Student: The target is a putative transcriptional regulator from Bradyrhizobium sp. WSM1253, or possibly one domain of it.

Target sequence: MRKPKLLPFFDLHDHGVLLGRRQIDRLEAEGKFPKRVPIGANRVGWVATEIDDWVNAAIARRVRTIAVQELAERVA

Starting antibody Fv, numbered sequentially along each chain: VH: EVQLVESGGGLVQPGGSLRLSCAASGFTSFIEFANWVRQAPGKGLEWVSYIWVLDGDIYYADSVKGRFTISRDNAKNSLYLQMNSLRAEDTAVYYCARNEPYYPGSVPIDVMAYWGQGTLVTVSS VL: DIVMTQSPLSLPVTPGEPASISCRSSQSLEARPGLTWLDWYLQKPGQSPQLLIYLVSNLASGVPDRFSGSGSGTDFTLKISRVEAEDVGVYYCMQRILGYTFGQGTRLEIK

Structure prediction before any mutation:
Amino acid sequence: MRKPKLLPFFDLHDHGVLLGRRQIDRLEAEGKFPKRVPIGANRVGWVATEIDDWVNAAIARRVRTIAVQELAERVA
Amino acid sequence: EVQLVESGGGLVQPGGSLRLSCAASGFTSFIEFANWVRQAPGKGLEWVSYIWVLDGDIYYADSVKGRFTISRDNAKNSLYLQMNSLRAEDTAVYYCARNEPYYPGSVPIDVMAYWGQGTLVTVSS
Amino acid sequence: DIVMTQSPLSLPVTPGEPASISCRSSQSLEARPGLTWLDWYLQKPGQSPQLLIYLVSNLASGVPDRFSGSGSGTDFTLKISRVEAEDVGVYYCMQRILGYTFGQGTRLEIK
Repeated sequence: MRKPKLLPFFDLHDHGVLLGRRQIDRLEAEGKFPKRVPIGANRVGWVATEIDDWVNAAIARRVRTIAVQELAERVA
Repeated sequence: EVQLVESGGGLVQPGGSLRLSCAASGFTSFIEFANWVRQAPGKGLEWVSYIWVLDGDIYYADSVKGRFTISRDNAKNSLYLQMNSLRAEDTAVYYCARNEPYYPGSVPIDVMAYWGQGTLVTVSS
Repeated sequence: DIVMTQSPLSLPVTPGEPASISCRSSQSLEARPGLTWLDWYLQKPGQSPQLLIYLVSNLASGVPDRFSGSGSGTDFTLKISRVEAEDVGVYYCMQRILGYTFGQGTRLEIK
């Protein structure tokens, strides 16, 4: 069994992308989300490894943000 | 395979401006967290600025705030540092560095893992 | 600001002998979710810095296991069990919980 290289929109949730299509479109247009790949007439997908990397970076950012906020509260 | 290459350094007079560039290759088309770090000749490392890709959140060291501007272009997989009102104390090798998620356990943690070769900025009359 | 203080600043070592480098922070680097936000970097002569150890004790990819890190709160130590010629350079500790602050560096030299 092998994983698909490309994910359709509906499979993004299973990879941890908890955003609606409109939010993804906005983030991608701002350069804040992996670029979609055309795979046919009016069909797109996202590279699975890029989506996983994006999700893991978002988690790492949140973990650090919590630590930074705790320090700021401690000093204040 | 993974490479960060800085450019744009040079000699400039006090009060002048320079723009540094950092091109990334061997990564996916998406850079999550990127930094500028500098090192004055014969001195230690000093962090300058970083940018978080997700929100475009930008942070500066107090020594450069208001004078330096970090930016990125995800389409070109590039990071920039616009340096204005340069001073002699800004003389340094400037490195770009990229954070990457590492897994000390099950939770990913960002780590400043990849560094470029640096580009020299000399601010002198 | 969090001040990072290293000692010694210069460390001559005979090949094959152990080395130990101390780093102290002006504030605790421990924060939620129970992590301690201290990293170590090595800058070999003529090279860019490279990550050695992250979050006190985790070795970066490709770092030999003769390197180790320990500590908690405000006191941290990097150890090399048997120094090799390729280990020469300047070692920096760094905190990354409130901005980034490097220690002043410890120059390791073969004597």

Tutor: Every structure and binding outcome here is computed, and none is measured.

Student: Is light-chain A31→Y/R96→G a predicted gain, loss or neutral change for binding?

Tutor: A loss. In the parent, A31 in CDR-L1 sits against target A67, and R96 in CDR-L3 makes a backbone hydrogen bond to target R64. The mutant has no reliable pose. Tyrosine may be too large for alanine's place, but the two mutations can't be separated here.

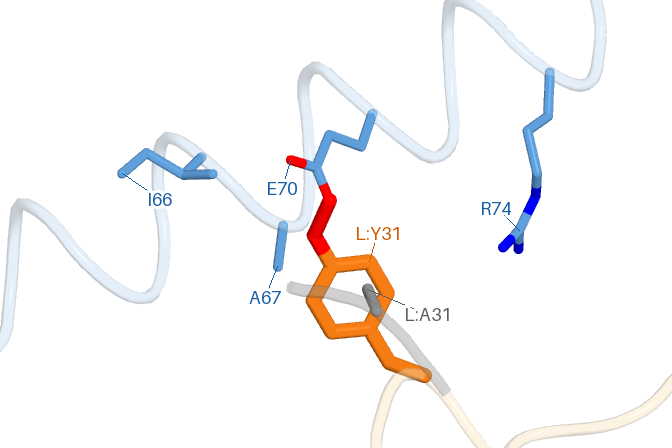
Light-chain A31→Y near target I66, A67, E70 and R74, with the old side chain gray, the new one orange and target residues blue. Each close-up shows one of several predicted models, with close polar atoms joined by dashes; the text goes by what most predictions agree on, which may be fewer bonds.

Student: After light-chain A31→L/L98→W, is the target predicted to be bound more or less avidly?

Tutor: Less avidly, it seems. Both mutations add bulk where the parent already touches the target helix, A31 at target A67 and L98 at target L71. Again the complex can't be placed with confidence, so crowding is only a guess.

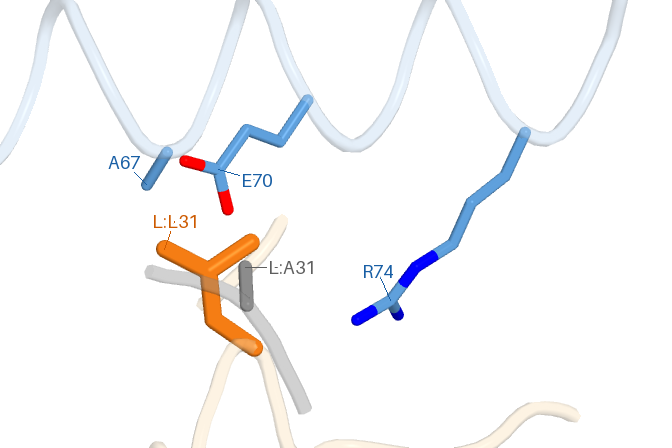
Light-chain A31→L beside target A67, E70 and R74.

Student: Is the antibody a worse binder than the parent after heavy-chain S29→E/P108→F?

Tutor: Yes, it is predicted to bind worse. S29 only grazes target E50, while P108 in CDR-H3 rests on target N56 and I59. No dependable pose emerges. Glutamate could repel E50, and phenylalanine could disturb a loop shaped by proline.

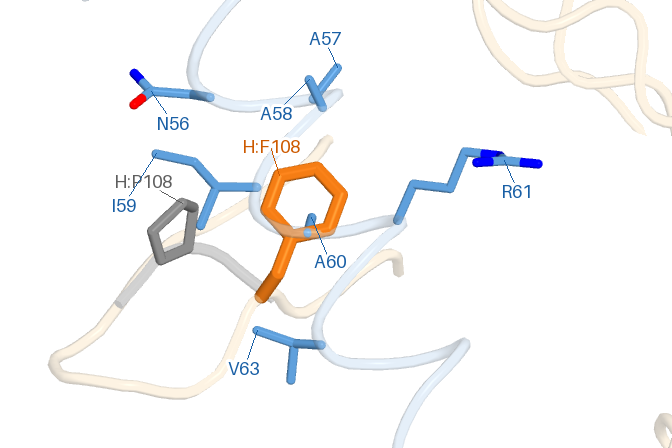
Heavy-chain P108→F laid onto the parent's pose, near target N56, I59, A60 and V63.

Student: How would you label light-chain S28→G/G99→I?

Tutor: As a predicted loss. The parent has a backbone hydrogen bond from S28 to target R74, and G99 brushes target R64. The mutant's pose is uncertain. Adding or removing glycine changes which shapes a backbone can adopt, which might unsettle either loop.

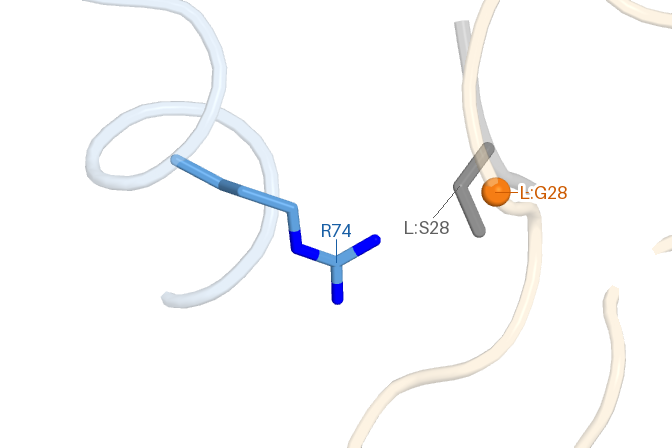
Light-chain S28→G beside target R74.

Student: Does heavy-chain S29→A/I109→V make binding more or less avid?

Tutor: Apparently neither; predicted binding looks unchanged. Position 29 loses its faint touch on target E50. I109 lies against target V63, whereas the shorter valine only skims target A60 and V63. Neither original side chain seems essential.

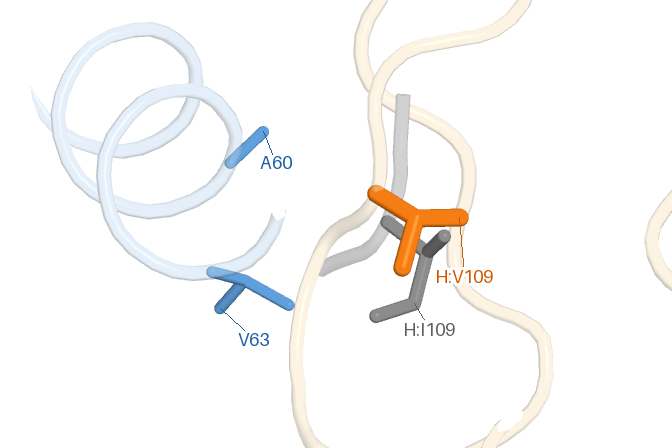
Heavy-chain I109→V near target A60 and V63.

Student: Is heavy-chain P101→Y with light-chain R96→G worse than the parent?

Tutor: No, it is predicted to bind better, and becomes the parent. P101 in CDR-H3 touches only target N56, but tyrosine covers target N56, A57 and A60. Alanines leave room for a ring to lie close to a helix, which plausibly helps. G96 keeps the hydrogen bond to target R64, since a backbone bond needs no side chain. Its presence here also points to A31→Y as the likelier trouble in the first mutant.

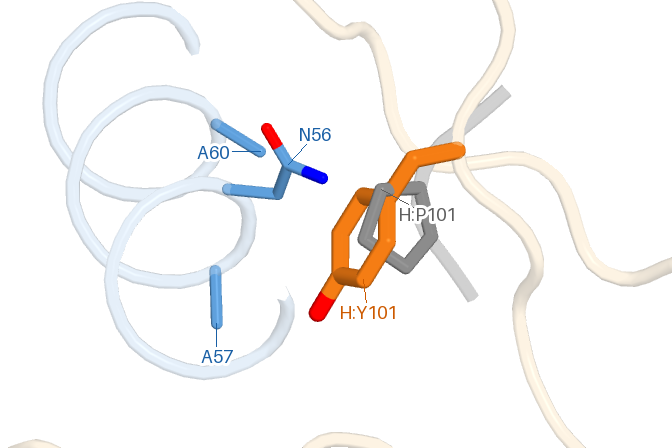
Heavy-chain P101→Y against target N56, A57 and A60.

Student: Gain, loss or neutral for light-chain I97→L/Y100→E?

Tutor: A large predicted loss. I97 nestles against target A67, V68 and L71, and Y100 just reaches target R64. The mutant has no trustworthy pose. Leucine branches differently and may fit that nonpolar patch poorly, or the loop may need its tyrosine. Offering an acid to R64 evidently doesn't rescue the pair.

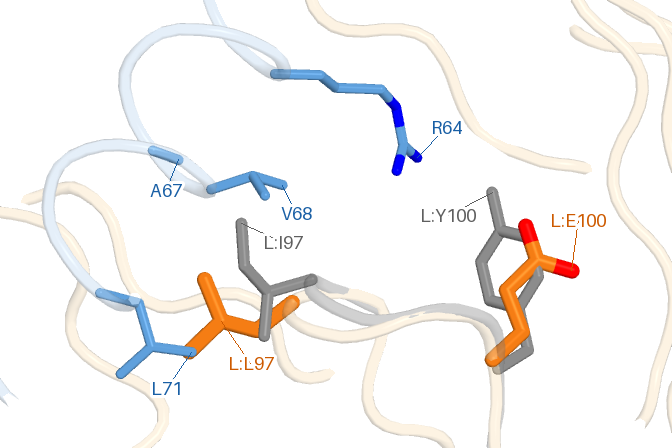
Light-chain I97→L/Y100→E near target R64, A67, V68 and L71.

Student: More or less avid after heavy-chain F30→N/Y103→K?

Tutor: Neither, by prediction. F30 in CDR-H1 gives up its packing on target F33, P34 and W54, and lysine at 103 loses tyrosine's hydrogen bond to target N56. Meanwhile heavy-chain S29 shifts its hydrogen bond from target E50 to D53, and heavy-chain N74 meets target G31. These adjustments may compensate, though the contacts don't fully explain the tie.

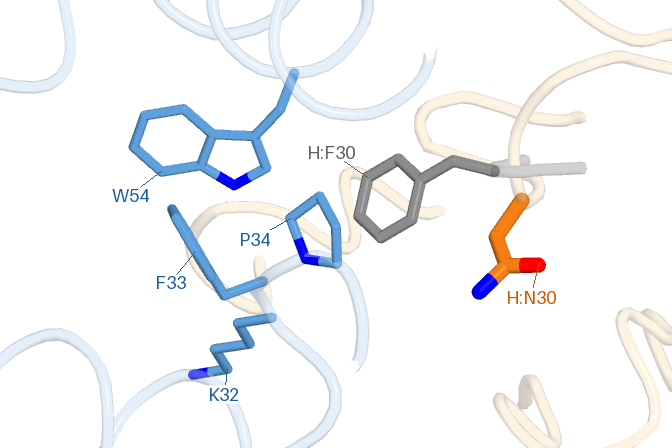
Heavy-chain F30→N near target K32, F33, P34 and W54.

Student: Does heavy-chain F30→S/L54→V/Y101→G bind worse than the parent?

Tutor: Yes, far worse in the prediction, with no convincing pose. Three packing side chains shrink at once: F30 on target F33, P34 and W54; L54 on target W54, A57 and A58; and Y101 on target N56, A57 and A60. Together they probably remove too much buried surface.

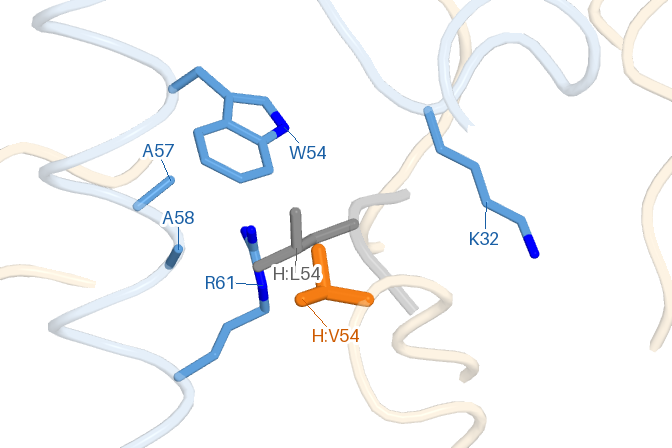
Heavy-chain L54→V near target K32, W54, A57, A58 and R61.

Student: What label goes on heavy-chain F33→I/D55→F?

Tutor: A predicted gain, so this is the new parent. D55 in CDR-H2 forms a salt bridge with target R61. Phenylalanine gives that up but still lies against R61 and adds target A57 and A58. Covering the alanines may be worth more than an exposed charge pair. Position 33 loses a faint touch on target R64, yet it could contribute indirectly, as nearby heavy-chain I31 now reaches target D53 and A57.

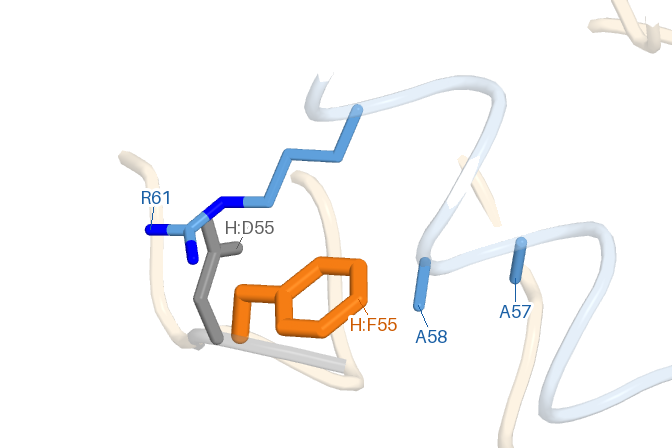
Heavy-chain D55→F against target A57, A58 and R61.

Student: Is the target bound more or less avidly after heavy-chain Y50→L/V107→F?

Tutor: Less avidly, the prediction suggests. Position 50 loses its marginal contact with target R64, while position 107 goes from skimming target V63 to packing on target I59 and V63. However, heavy-chain F30 leaves target P34 and W54 for D53. A local improvement may be costing the fit elsewhere.

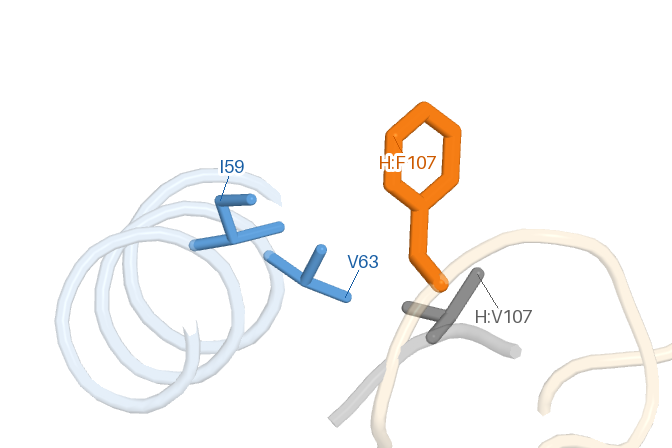
Heavy-chain V107→F beside target I59 and V63.

Student: Is heavy-chain F30→V with light-chain I97→P a worse binder?

Tutor: Yes, it is expected to bind worse. Valine loses F30's hold on target P34 and W54 and hardly reaches target D53. Proline keeps I97's contact with target L71 but loses A67. Light-chain backbone hydrogen bonds to target E70 and R74 also disappear, so both ends of the interface seem to suffer.

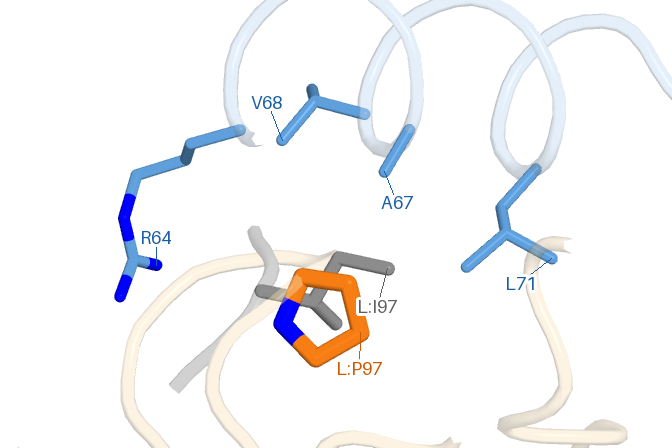
Light-chain I97→P near target R64, A67, V68 and L71.

Student: How do you classify heavy-chain T28→N/E32→F/I109→V?

Tutor: As a predicted gain, and all three carry forward. T28 and E32 have no lasting target contact in the parent. N28 hydrogen-bonds to target E50 and touches P34, while F32 lies against target D53. Removing a negative charge near that acidic patch may also help. V109 again only skims target A60 and V63, so the CDR-H1 mutations are the likelier cause.

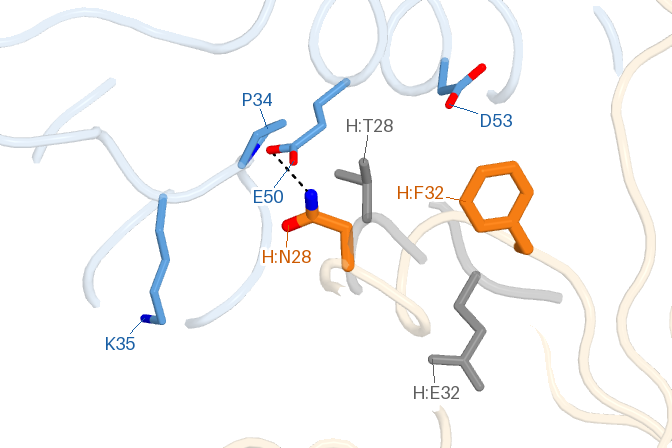
Heavy-chain T28→N/E32→F near target P34, K35, E50 and D53, with the old binder laid onto the new pose.

Student: Does heavy-chain V53→P with light-chain R32→S bind more or less avidly?

Tutor: More avidly, it is predicted, making this the parent. R32 bonds to target E70 through its backbone; serine keeps that bond and adds another with its side chain. A short hydroxyl donor seems well placed for this carboxylate. Position 53 makes no persistent contact before or after, though proline might stiffen CDR-H2.

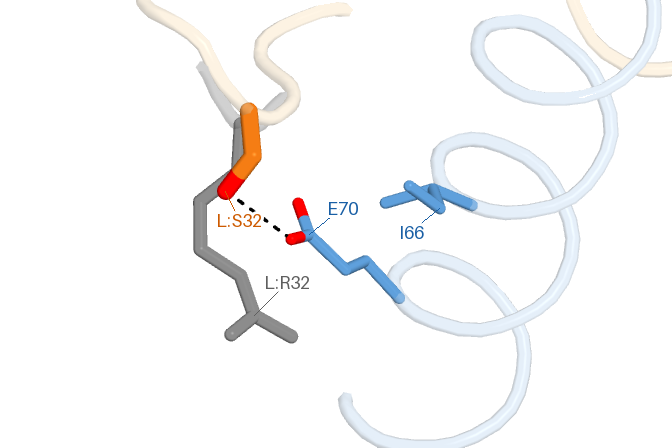
Light-chain R32→S beside target I66 and E70.

Student: Is heavy-chain F30→N/V107→T worse than the parent?

Tutor: Yes, predicted binding is worse. Asparagine trades F30's packing on target K32, F33 and P34 for a hydrogen bond to the backbone of target G31. Threonine, more polar than valine, loosens the contact with target V63. Since F30→N appears in an earlier neutral mutant, either V107→T is responsible or F30 matters more in this parent.

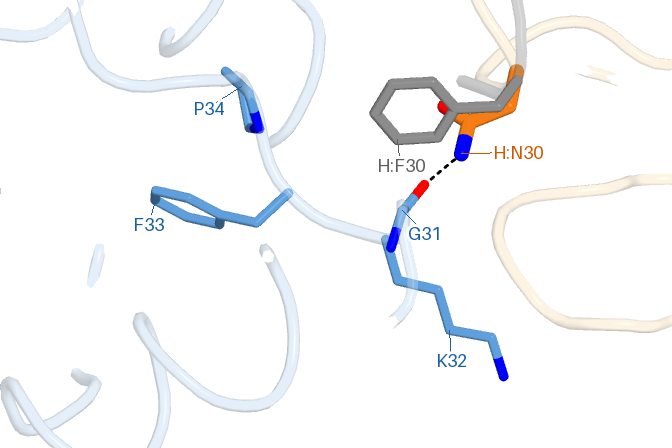
Heavy-chain F30→N near target G31, K32, F33 and P34.

Student: And the label for heavy-chain I31→F with light-chain L59→R?

Tutor: A predicted loss. I31 rests on target D53 and W54. Phenylalanine keeps both and adds target F33 and P34, but neighboring heavy-chain F30 loses those same two. The rings seem to compete for one patch. Light-chain position 59 stays clear of the target.

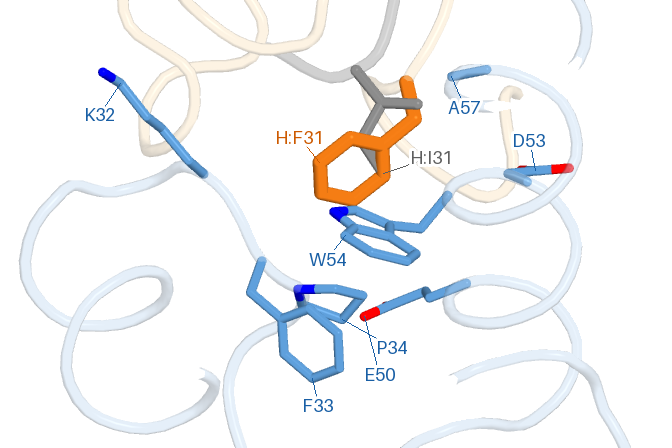
Heavy-chain I31→F near target F33, P34, D53 and W54.

Student: More or less avid with heavy-chain I31→F/A113→E?

Tutor: Less avid, by prediction. F31 adds target P34 to its contacts with D53 and W54, while heavy-chain F30 loses target K32, F33 and P34. Position 113 has no stable contact either way. Seeing F30 displaced with two different partner mutations strengthens the case against a ring at 31.

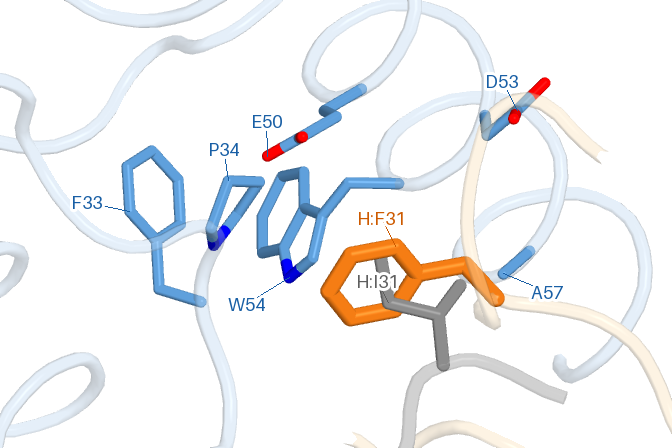
Heavy-chain I31→F beside target F33, P34, D53 and W54.

Student: Is heavy-chain Y50→E/F55→Y a worse binder than the parent?

Tutor: Yes, much worse in the prediction. Glutamate at 50 only grazes target R64, as tyrosine does, and forms no salt bridge. Y55 keeps target A58 and R61 but loses A57. These modest changes don't explain so large a drop. Y50 may support the antibody's own loops, since both mutants replacing it fare worse.

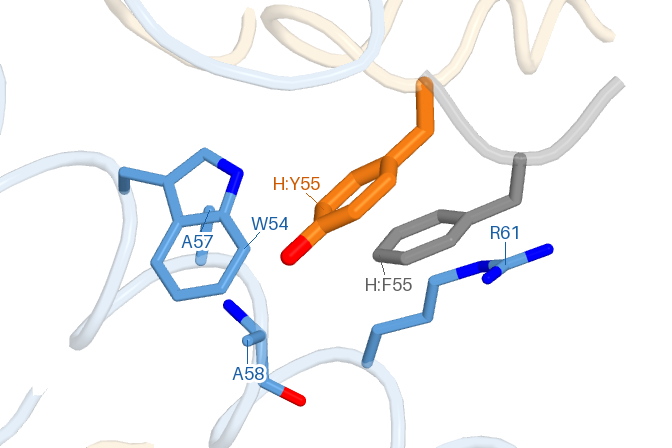
Heavy-chain F55→Y near target W54, A57, A58 and R61.

Student: Which design is best overall?

Tutor: The one carrying heavy-chain T28→N/E32→F/F33→I/V53→P/D55→F/P101→Y/I109→V and light-chain R32→S/R96→G. It is predicted to bind far better than the start, with a confidently modelled interface.

Final sequence: VH: EVQLVESGGGLVQPGGSLRLSCAASGFNSFIFIANWVRQAPGKGLEWVSYIWPLFGDIYYADSVKGRFTISRDNAKNSLYLQMNSLRAEDTAVYYCARNEYYYPGSVPVDVMAYWGQGTLVTVSS VL: DIVMTQSPLSLPVTPGEPASISCRSSQSLEASPGLTWLDWYLQKPGQSPQLLIYLVSNLASGVPDRFSGSGSGTDFTLKISRVEAEDVGVYYCMQGILGYTFGQGTRLEIK

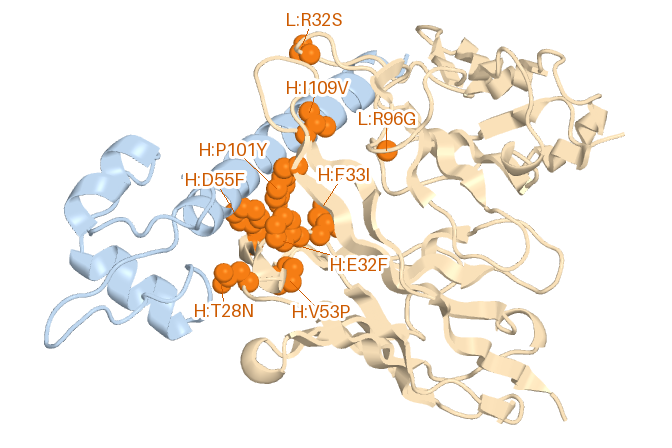
The final complex, with the target pale blue, the binder pale orange and side chains that differ from the start as orange spheres.

Student: What does this target want from a binder?

Tutor: The predictions favor broad nonpolar cover along its helical surface. Heavy-chain W52, F55 and Y101 lay rings over target A57, A58 and A60. Heavy-chain F30 covers the target's K32 to P34 loop, with the smaller I31 beside it on target D53 and W54. Compact heavy-chain V107 and P108 suit target V63 and I59, while light-chain A31, W37, I97 and L98 cover the stretch from target V63 to L71.

Polar partners complete the modelled fit: heavy-chain N28 for target E50, Y103 for target N56, D57 for target R61 and D110 for target R64, plus light-chain S32 for target E70.

Most mutations are seen only in combination, so the warnings are tentative. The predictions disfavor bulk at position 31 of either chain, replacing heavy-chain Y50 or V107 or light-chain I97, and shrinking several packing side chains together.